User: The target is a DUF2750 domain-containing protein from Mycobacteriales, possibly just one domain of it, and the binder is a nanobody.

Target: MDETSAGAAAAAILDELVGPFYDADGVTGYLGLDGDDLARMVAAEQVIWVPLAGGTPVFPAWQFPDGRWVDERLLTVWQALRRAAEPWTAACWMCAPSADLDDQTAITYLTRGPRDPRRLDTVLARASEDGARWLQ

Starting nanobody: QVQLQESGGGLVQAGGSLRLSCVASGRTSGIIANVWFRQAPGKERKFVAAIIAGITYYAESVKGRFTISRDNAKNTVHLQMNSLKPEDTAVYYCHSIDGENLESYWGKGTQVTVSS

The predicted pose of the binder on its target:
Amino acid sequence: MDETSAGAAAAAILDELVGPFYDADGVTGYLGLDGDDLARMVAAEQVIWVPLAGGTPVFPAWQFPDGRWVDERLLTVWQALRRAAEPWTAACWMCAPSADLDDQTAITYLTRGPRDPRRLDTVLARASEDGARWLQ
Amino acid sequence: QVQLQESGGGLVQAGGSLRLSCVASGRTSGIIANVWFRQAPGKERKFVAAIIAGITYYAESVKGRFTISRDNAKNTVHLQMNSLKPEDTAVYYCHSIDGENLESYWGKGTQVTVSS
């Protein structure tokens, strides 16, 4: 983090860690989703989202690594974390590098590493352990 | 509404240590991020350390010397400051954000003065 960030609130730190974001129009127009479909996906945890002040959802761009649909591996991790945490907590967890993941984020580890199904198992085990600690 | 109260500041000689605390009260269950900032006289408020969803972050100038931690049972965030330098002299502010709605909260600050 940059020491010269003047007067920065934690919201700015969260934005830098988790962003950039699409708003709802960005997701629906660019990715070919219907607006009503997007609202249903949000309600059903079928897309990764975080609330802005006031509650309006925004959508981290990293969930669409091939530019089309939510990556199913990332969505599985999101859903596991959401059982234990609010949306911002879950999103931040996915964006934080970890030594257990070869100093990568869960996102990079799953989407840019070798295509090994055991990688998802590793991330889910971490998510379960951390989620359990959060509920304490 | 969340209230934050810092404590643990004071006057210390260079090379010494202080432990700052920030106690949160009110509706604290949604707080995801706890951050320490500092502000020297006439300077902008600068990032020192953060703990966000259990992950710690530090400004380069304090890495290896400062440690942030959170005691969830007591709703308290600590900043352990070792090997203090005169350049660390500042008012230290506790800052928190609620992960449900991004409401943010600030403490009133605690003075740290490091003498040569």

How does this design sit on the target?

Reply: The predictions give it no reliable placement. All structures and binding effects here are computed, and none is measured. Residues are numbered sequentially along each chain, without an antibody numbering scheme. Each mutant is built on the best design so far, the baseline, and compared with it.

User: Rate the nanobody substitution alanine 33 to leucine: helps, hurts, or neutral?

Reply: It helps greatly in the predictions, and this mutant becomes the baseline. The nanobody now has a defined position, with Leu33 of CDR1 resting against Ala10 and Ile13 on a target helix. Leucine probably reaches a nonpolar patch that alanine's methyl group is too short to cover.

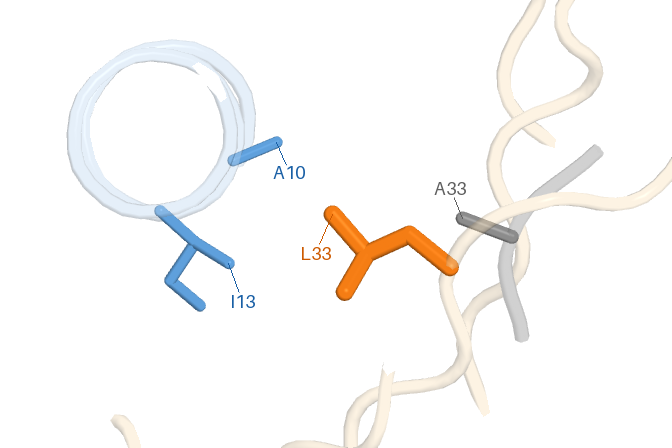
Alanine 33 to leucine beside target Ala10 and Ile13, with the old side chain gray, the new one orange and target residues blue. Here and below, any dashes link polar atoms that lie close in one sampled model; the description keeps to bonds found in a majority of the models.

User: Would you expect glycine 99 to tyrosine to destabilise the complex?

Reply: Yes, it is likely destabilised severely, so Gly99 stays. This CDR3 glycine only grazes the target's Glu86 and Trp88, and with tyrosine there the nanobody has no dependable placement. The space may be too narrow for an aromatic ring.

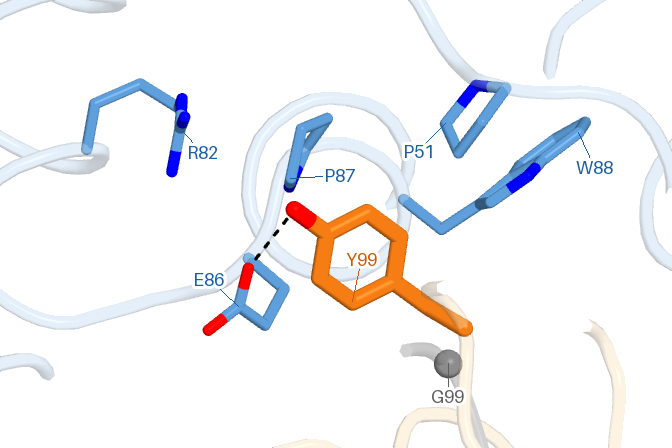
Glycine 99 to tyrosine, with target Glu86, Pro87 and Trp88.

User: Does isoleucine 32 to tyrosine cost us anything in binding?

Reply: Yes, much of the predicted binding is lost, and the baseline stands. Ile32 in CDR1 lies against the target's Trp88, whereas the mutant cannot be positioned with confidence. A long, rigid ring with a polar tip may fit poorly where a compact hydrocarbon meets the tryptophan.

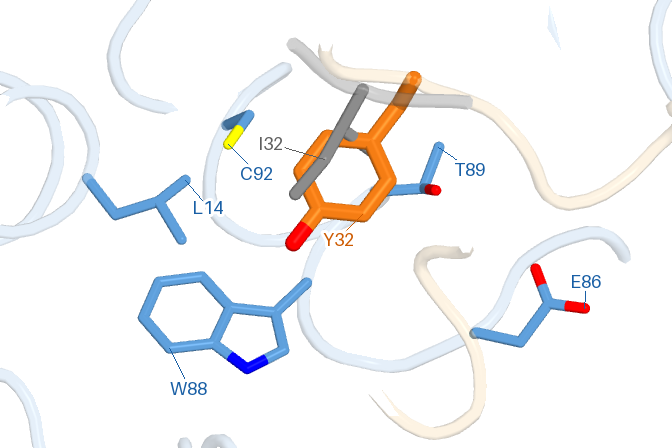
Isoleucine 32 to tyrosine, with target Trp88, Thr89 and Cys92.

User: How would you rate isoleucine 32 to tryptophan?

Reply: It is predicted to hurt badly, so we keep Ile32. Again a defined contact with target Trp88 gives way to an uncertain complex. Since both large aromatics fare poorly, bulk or shape is a likelier problem than tyrosine's hydroxyl.

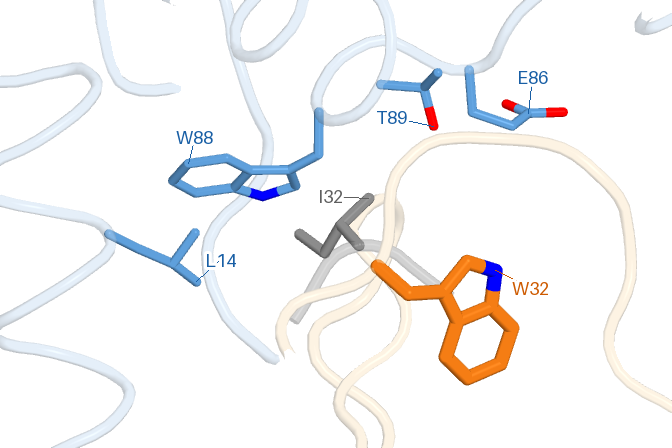
Isoleucine 32 to tryptophan, with target Leu14, Trp88 and Thr89.

User: Would glycine 99 to serine destabilise the complex?

Reply: No, the complex is likely stabilised, and Ser99 joins Leu33 in the baseline. Where glycine brushed past the target's Glu86 and Trp88, serine sits against Glu86 and hydrogen bonds to it. Nanobody framework residue Phe47 also gains contact with target Ile13. Serine seems small enough to fit where tyrosine does not, while still offering a polar group to this acidic loop residue.

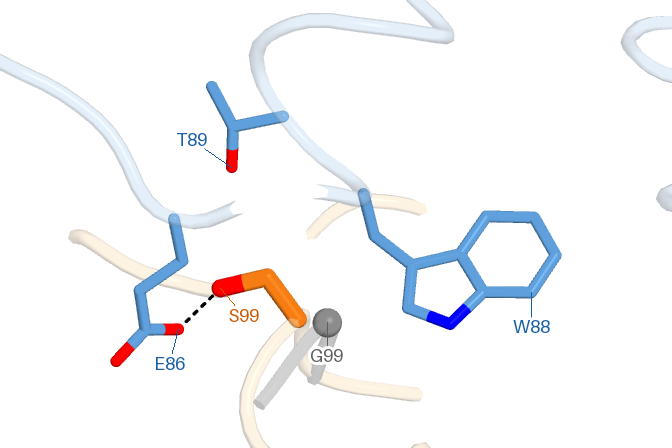
Glycine 99 to serine, with target Glu86, Trp88 and Thr89.

User: Is there a binding cost to combining leucine 33 to isoleucine with tyrosine 58 to isoleucine?

Reply: Yes, a large predicted loss, and neither is kept. Leu33 covers the target's Ala10 and Ile13, while Tyr58 in CDR2 has no consistent partner. The double mutant has no settled position. Isoleucine branches closer to the backbone and may fit that helix less well, but Tyr58 could matter to the nanobody's own structure, so the blame cannot be assigned.

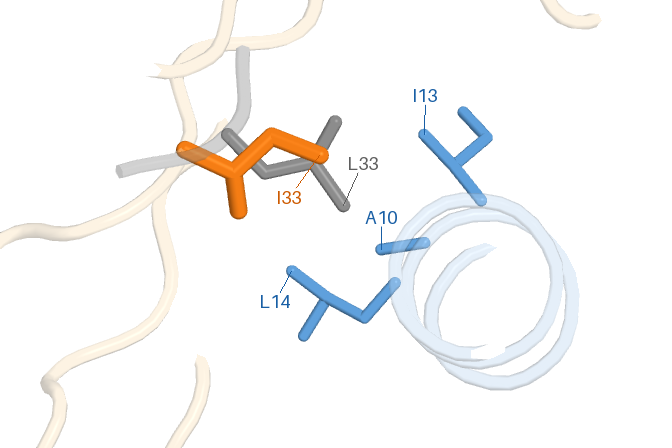
Leucine 33 to isoleucine, with target Ala10, Ile13 and Leu14.

User: Rate tyrosine 57 to phenylalanine: helps, hurts, or neutral?

Reply: It hurts predicted binding, so Tyr57 stays. This CDR2 tyrosine leans on the target's Ile13. Phenylalanine keeps that contact and adds target Glu16, and the nanobody's Ala53 comes up against target Ala96. These gains do not explain the decline. Possibly the hydroxyl makes tyrosine a better neighbour for the charged Glu16.

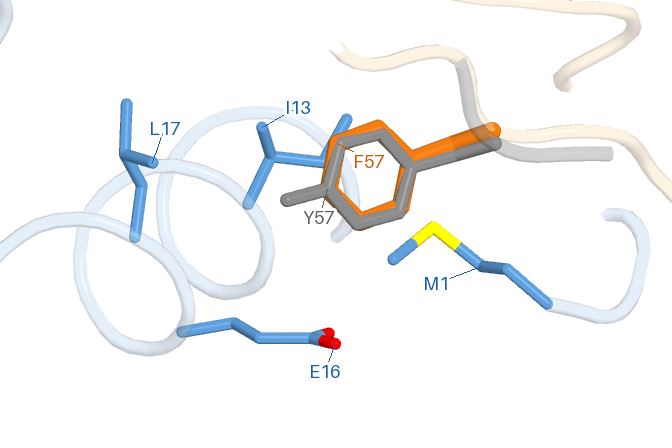
Tyrosine 57 to phenylalanine, with target Ile13, Glu16 and Leu17.

User: Would you expect isoleucine 97 to valine to destabilise the complex?

Reply: No, stability likely stays about the same, and the baseline keeps Ile97. This CDR3 residue sits against target Ala10, which the shorter valine only just reaches. The extra carbon appears to contribute little.

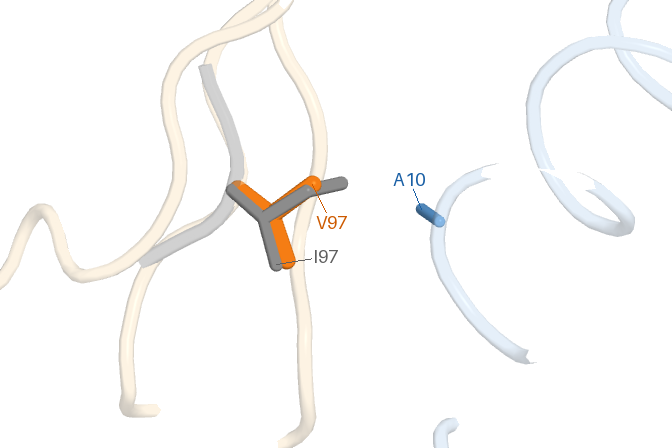
Isoleucine 97 to valine, with target Ala10.

User: Does tyrosine 57 to serine cost us any binding?

Reply: Yes, the predicted loss is large, and Tyr57 remains. Serine removes the ring that covers target Ile13, and the nanobody's placement becomes unreliable. Together with the milder decline for phenylalanine, this suggests that the ring matters most and that the hydroxyl is useful when carried on it.

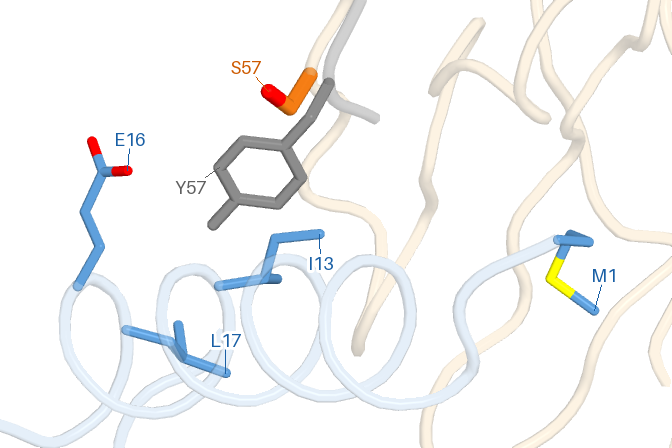
Tyrosine 57 to serine, with target Ile13, Glu16 and Leu17.

User: Does asparagine 101 to glycine help, hurt, or make no difference?

Reply: It hurts in the predictions and is not carried forward. Asn101 in CDR3 lightly touches the target's Pro51, Leu52, Ala53 and Gly55, and glycine retains only a faint contact with that Ala53. These light contacts may add up, or glycine may leave the loop too flexible.

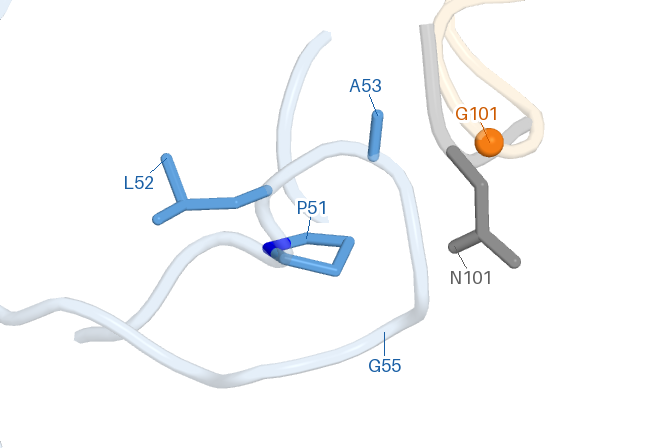
Asparagine 101 to glycine, with target Pro51, Leu52, Ala53 and Gly55.

User: Would isoleucine 97 to tyrosine destabilise the complex?

Reply: Yes, it is likely destabilised a great deal, so the baseline is unchanged. Isoleucine fits against target Ala10, but tyrosine leaves no trustworthy arrangement of the chains. As valine is tolerated, the site seems to accept a little less volume but not a large ring.

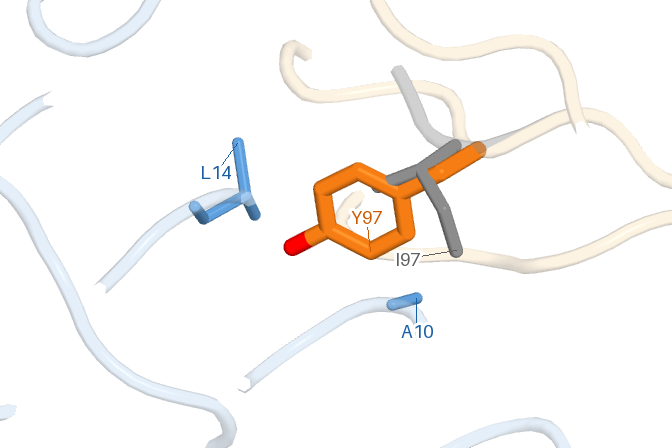
Isoleucine 97 to tyrosine, with target Ala10 and Leu14.

User: Do asparagine 101 to phenylalanine and leucine 102 to glutamate together cost us binding?

Reply: Yes, predicted binding falls sharply, and both are dropped. In the baseline, Asn101 skims the target around Pro51, and its CDR3 neighbour Leu102 nestles against target Leu14 and Trp88. The mutant finds no clear position. A charge on that nonpolar surface is probably costly, though phenylalanine could also crowd its surroundings, and the pair does not separate these effects.

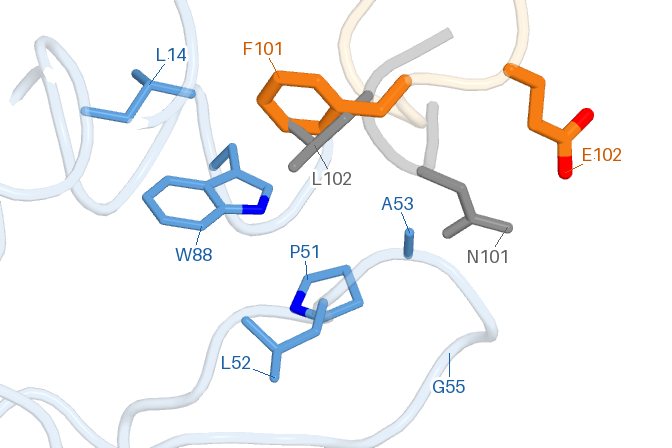
Asparagine 101 to phenylalanine and leucine 102 to glutamate, with target Leu14, Pro51, Ala53 and Trp88.

User: What is your rating for alanine 50 to valine?

Reply: It hurts heavily in the predictions, so Ala50 stays. This CDR2 alanine just reaches target Ile13, and with valine the complex is no longer well defined. A light contact need not mean spare room: the branched side chain may crowd Ile13 or nearby nanobody residues.

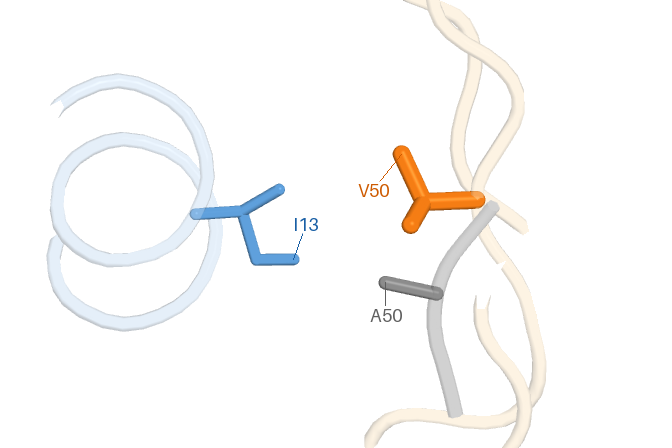
Alanine 50 to valine, with target Ile13.

User: Would you expect tyrosine 58 to phenylalanine plus leucine 102 to glutamine to destabilise the complex?

Reply: Yes, likely by a wide margin, and neither is adopted. Tyr58 has no regular target contact, Leu102 lies on the target's Leu14 and Trp88, and the mutant cannot be placed reliably. Both polar replacements of Leu102 accompany large losses, which suggests a need for a nonpolar side chain. Each comes with another substitution, however, so that remains an inference.

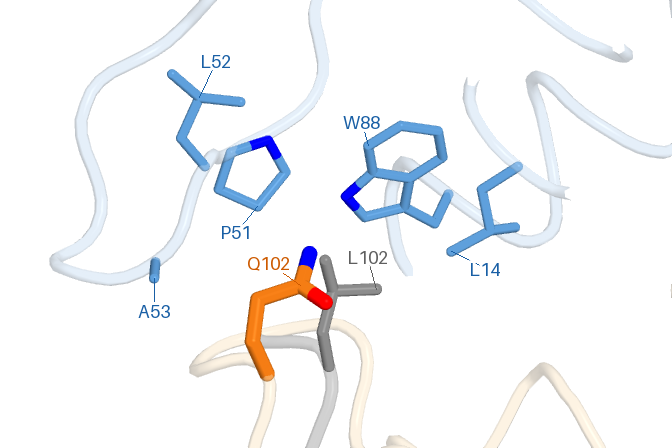
Leucine 102 to glutamine, with target Leu14, Pro51 and Trp88.

User: Do we pay anything in binding for isoleucine 97 to histidine with glutamate 100 to methionine?

Reply: Yes, a large loss is predicted, and the baseline holds. Ile97 contacts target Ala10. Glu100 in CDR3 makes a backbone hydrogen bond to target Glu86, although their negative charges lie close. Methionine removes that repulsion, yet the mutant's position is uncertain. Histidine may misfit as tyrosine seems to at 97, so the effect of methionine alone is unknown.

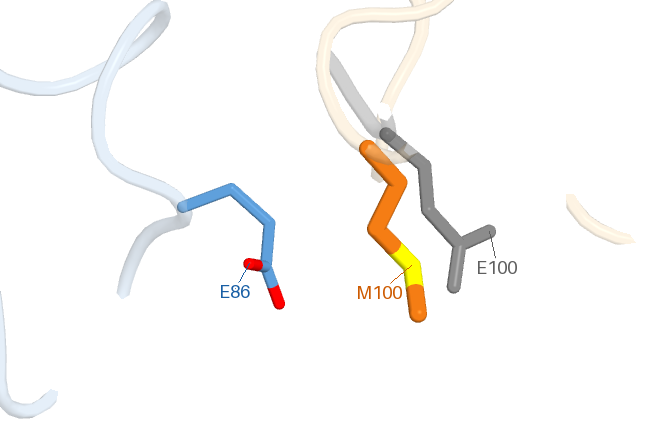
Glutamate 100 to methionine, with target Glu86.

User: Rate isoleucine 32 to leucine together with alanine 53 to phenylalanine: helps, hurts, or neutral?

Reply: The pair helps predicted binding, and both enter the baseline. Leu32 keeps isoleucine's contact with target Trp88 and adds Cys92. In CDR2, alanine only brushed the target's Leu17, Cys92 and Ala96, whereas Phe53 presses against Cys92, Trp93, Ala96 and Trp134. The nanobody's Ile55 also gains contact with Ala96. The ring plausibly fills a tryptophan-lined hollow while leucine keeps position 32 compact, but neither substitution can take the credit alone.

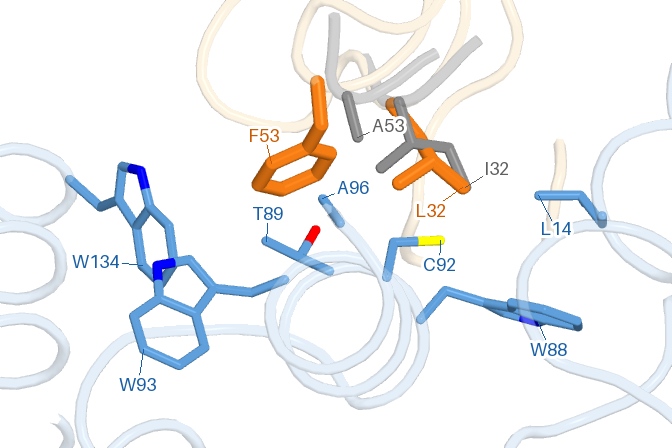
Isoleucine 32 to leucine and alanine 53 to phenylalanine, with target Trp88, Cys92, Trp93, Ala96 and Trp134.

User: Which design comes out best overall?

Reply: The one carrying Leu32, Leu33, Phe53 and Ser99. Its predicted binding is far better than the starting design's, and its interface is modelled with confidence.

Final nanobody: QVQLQESGGGLVQAGGSLRLSCVASGRTSGILLNVWFRQAPGKERKFVAAIIFGITYYAESVKGRFTISRDNAKNTVHLQMNSLKPEDTAVYYCHSIDSENLESYWGKGTQVTVSS

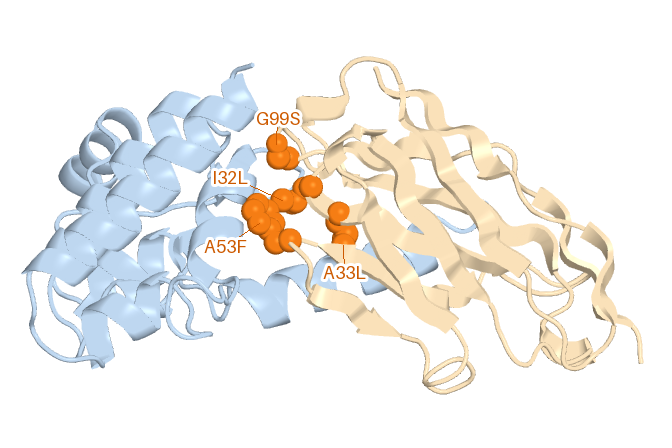
The whole final complex, with the target pale blue, the nanobody pale orange and the side chains that differ from the start as orange spheres.

User: What does this target want from a binder?

Reply: The predictions favor closely fitted nonpolar side chains on two helical surfaces. On the helix near the target's N-terminus, they favor leucine at nanobody position 33 against Ala10 and Ile13, tyrosine at 57 over Ile13, and isoleucine or valine at 97 by Ala10. The framework adds support, with Phe37 and Trp106 on target Ala6, and Phe47 on target Ala9.

Around the target's Trp88, Cys92 and Trp93, they favor a compact aliphatic residue at 32, with leucine there and phenylalanine at 53 supported as a pair. The nanobody's Leu102 and Ile52 bridge the two surfaces, and its Ile55 covers target Ala96.

At the polar edge, they favor asparagine over glycine at 101 and serine at 99, which in the final design hydrogen bonds to target Thr89 instead of Glu86. Like charges remain close between nanobody Glu100 and target Glu86, and between nanobody Glu44 and target Asp2, with no evidence here that removing them helps.

The predictions disfavor large aromatics at 32, 97 and 99, valine at 50, loss of the ring or hydroxyl at 57 and, less certainly, polar residues at 102.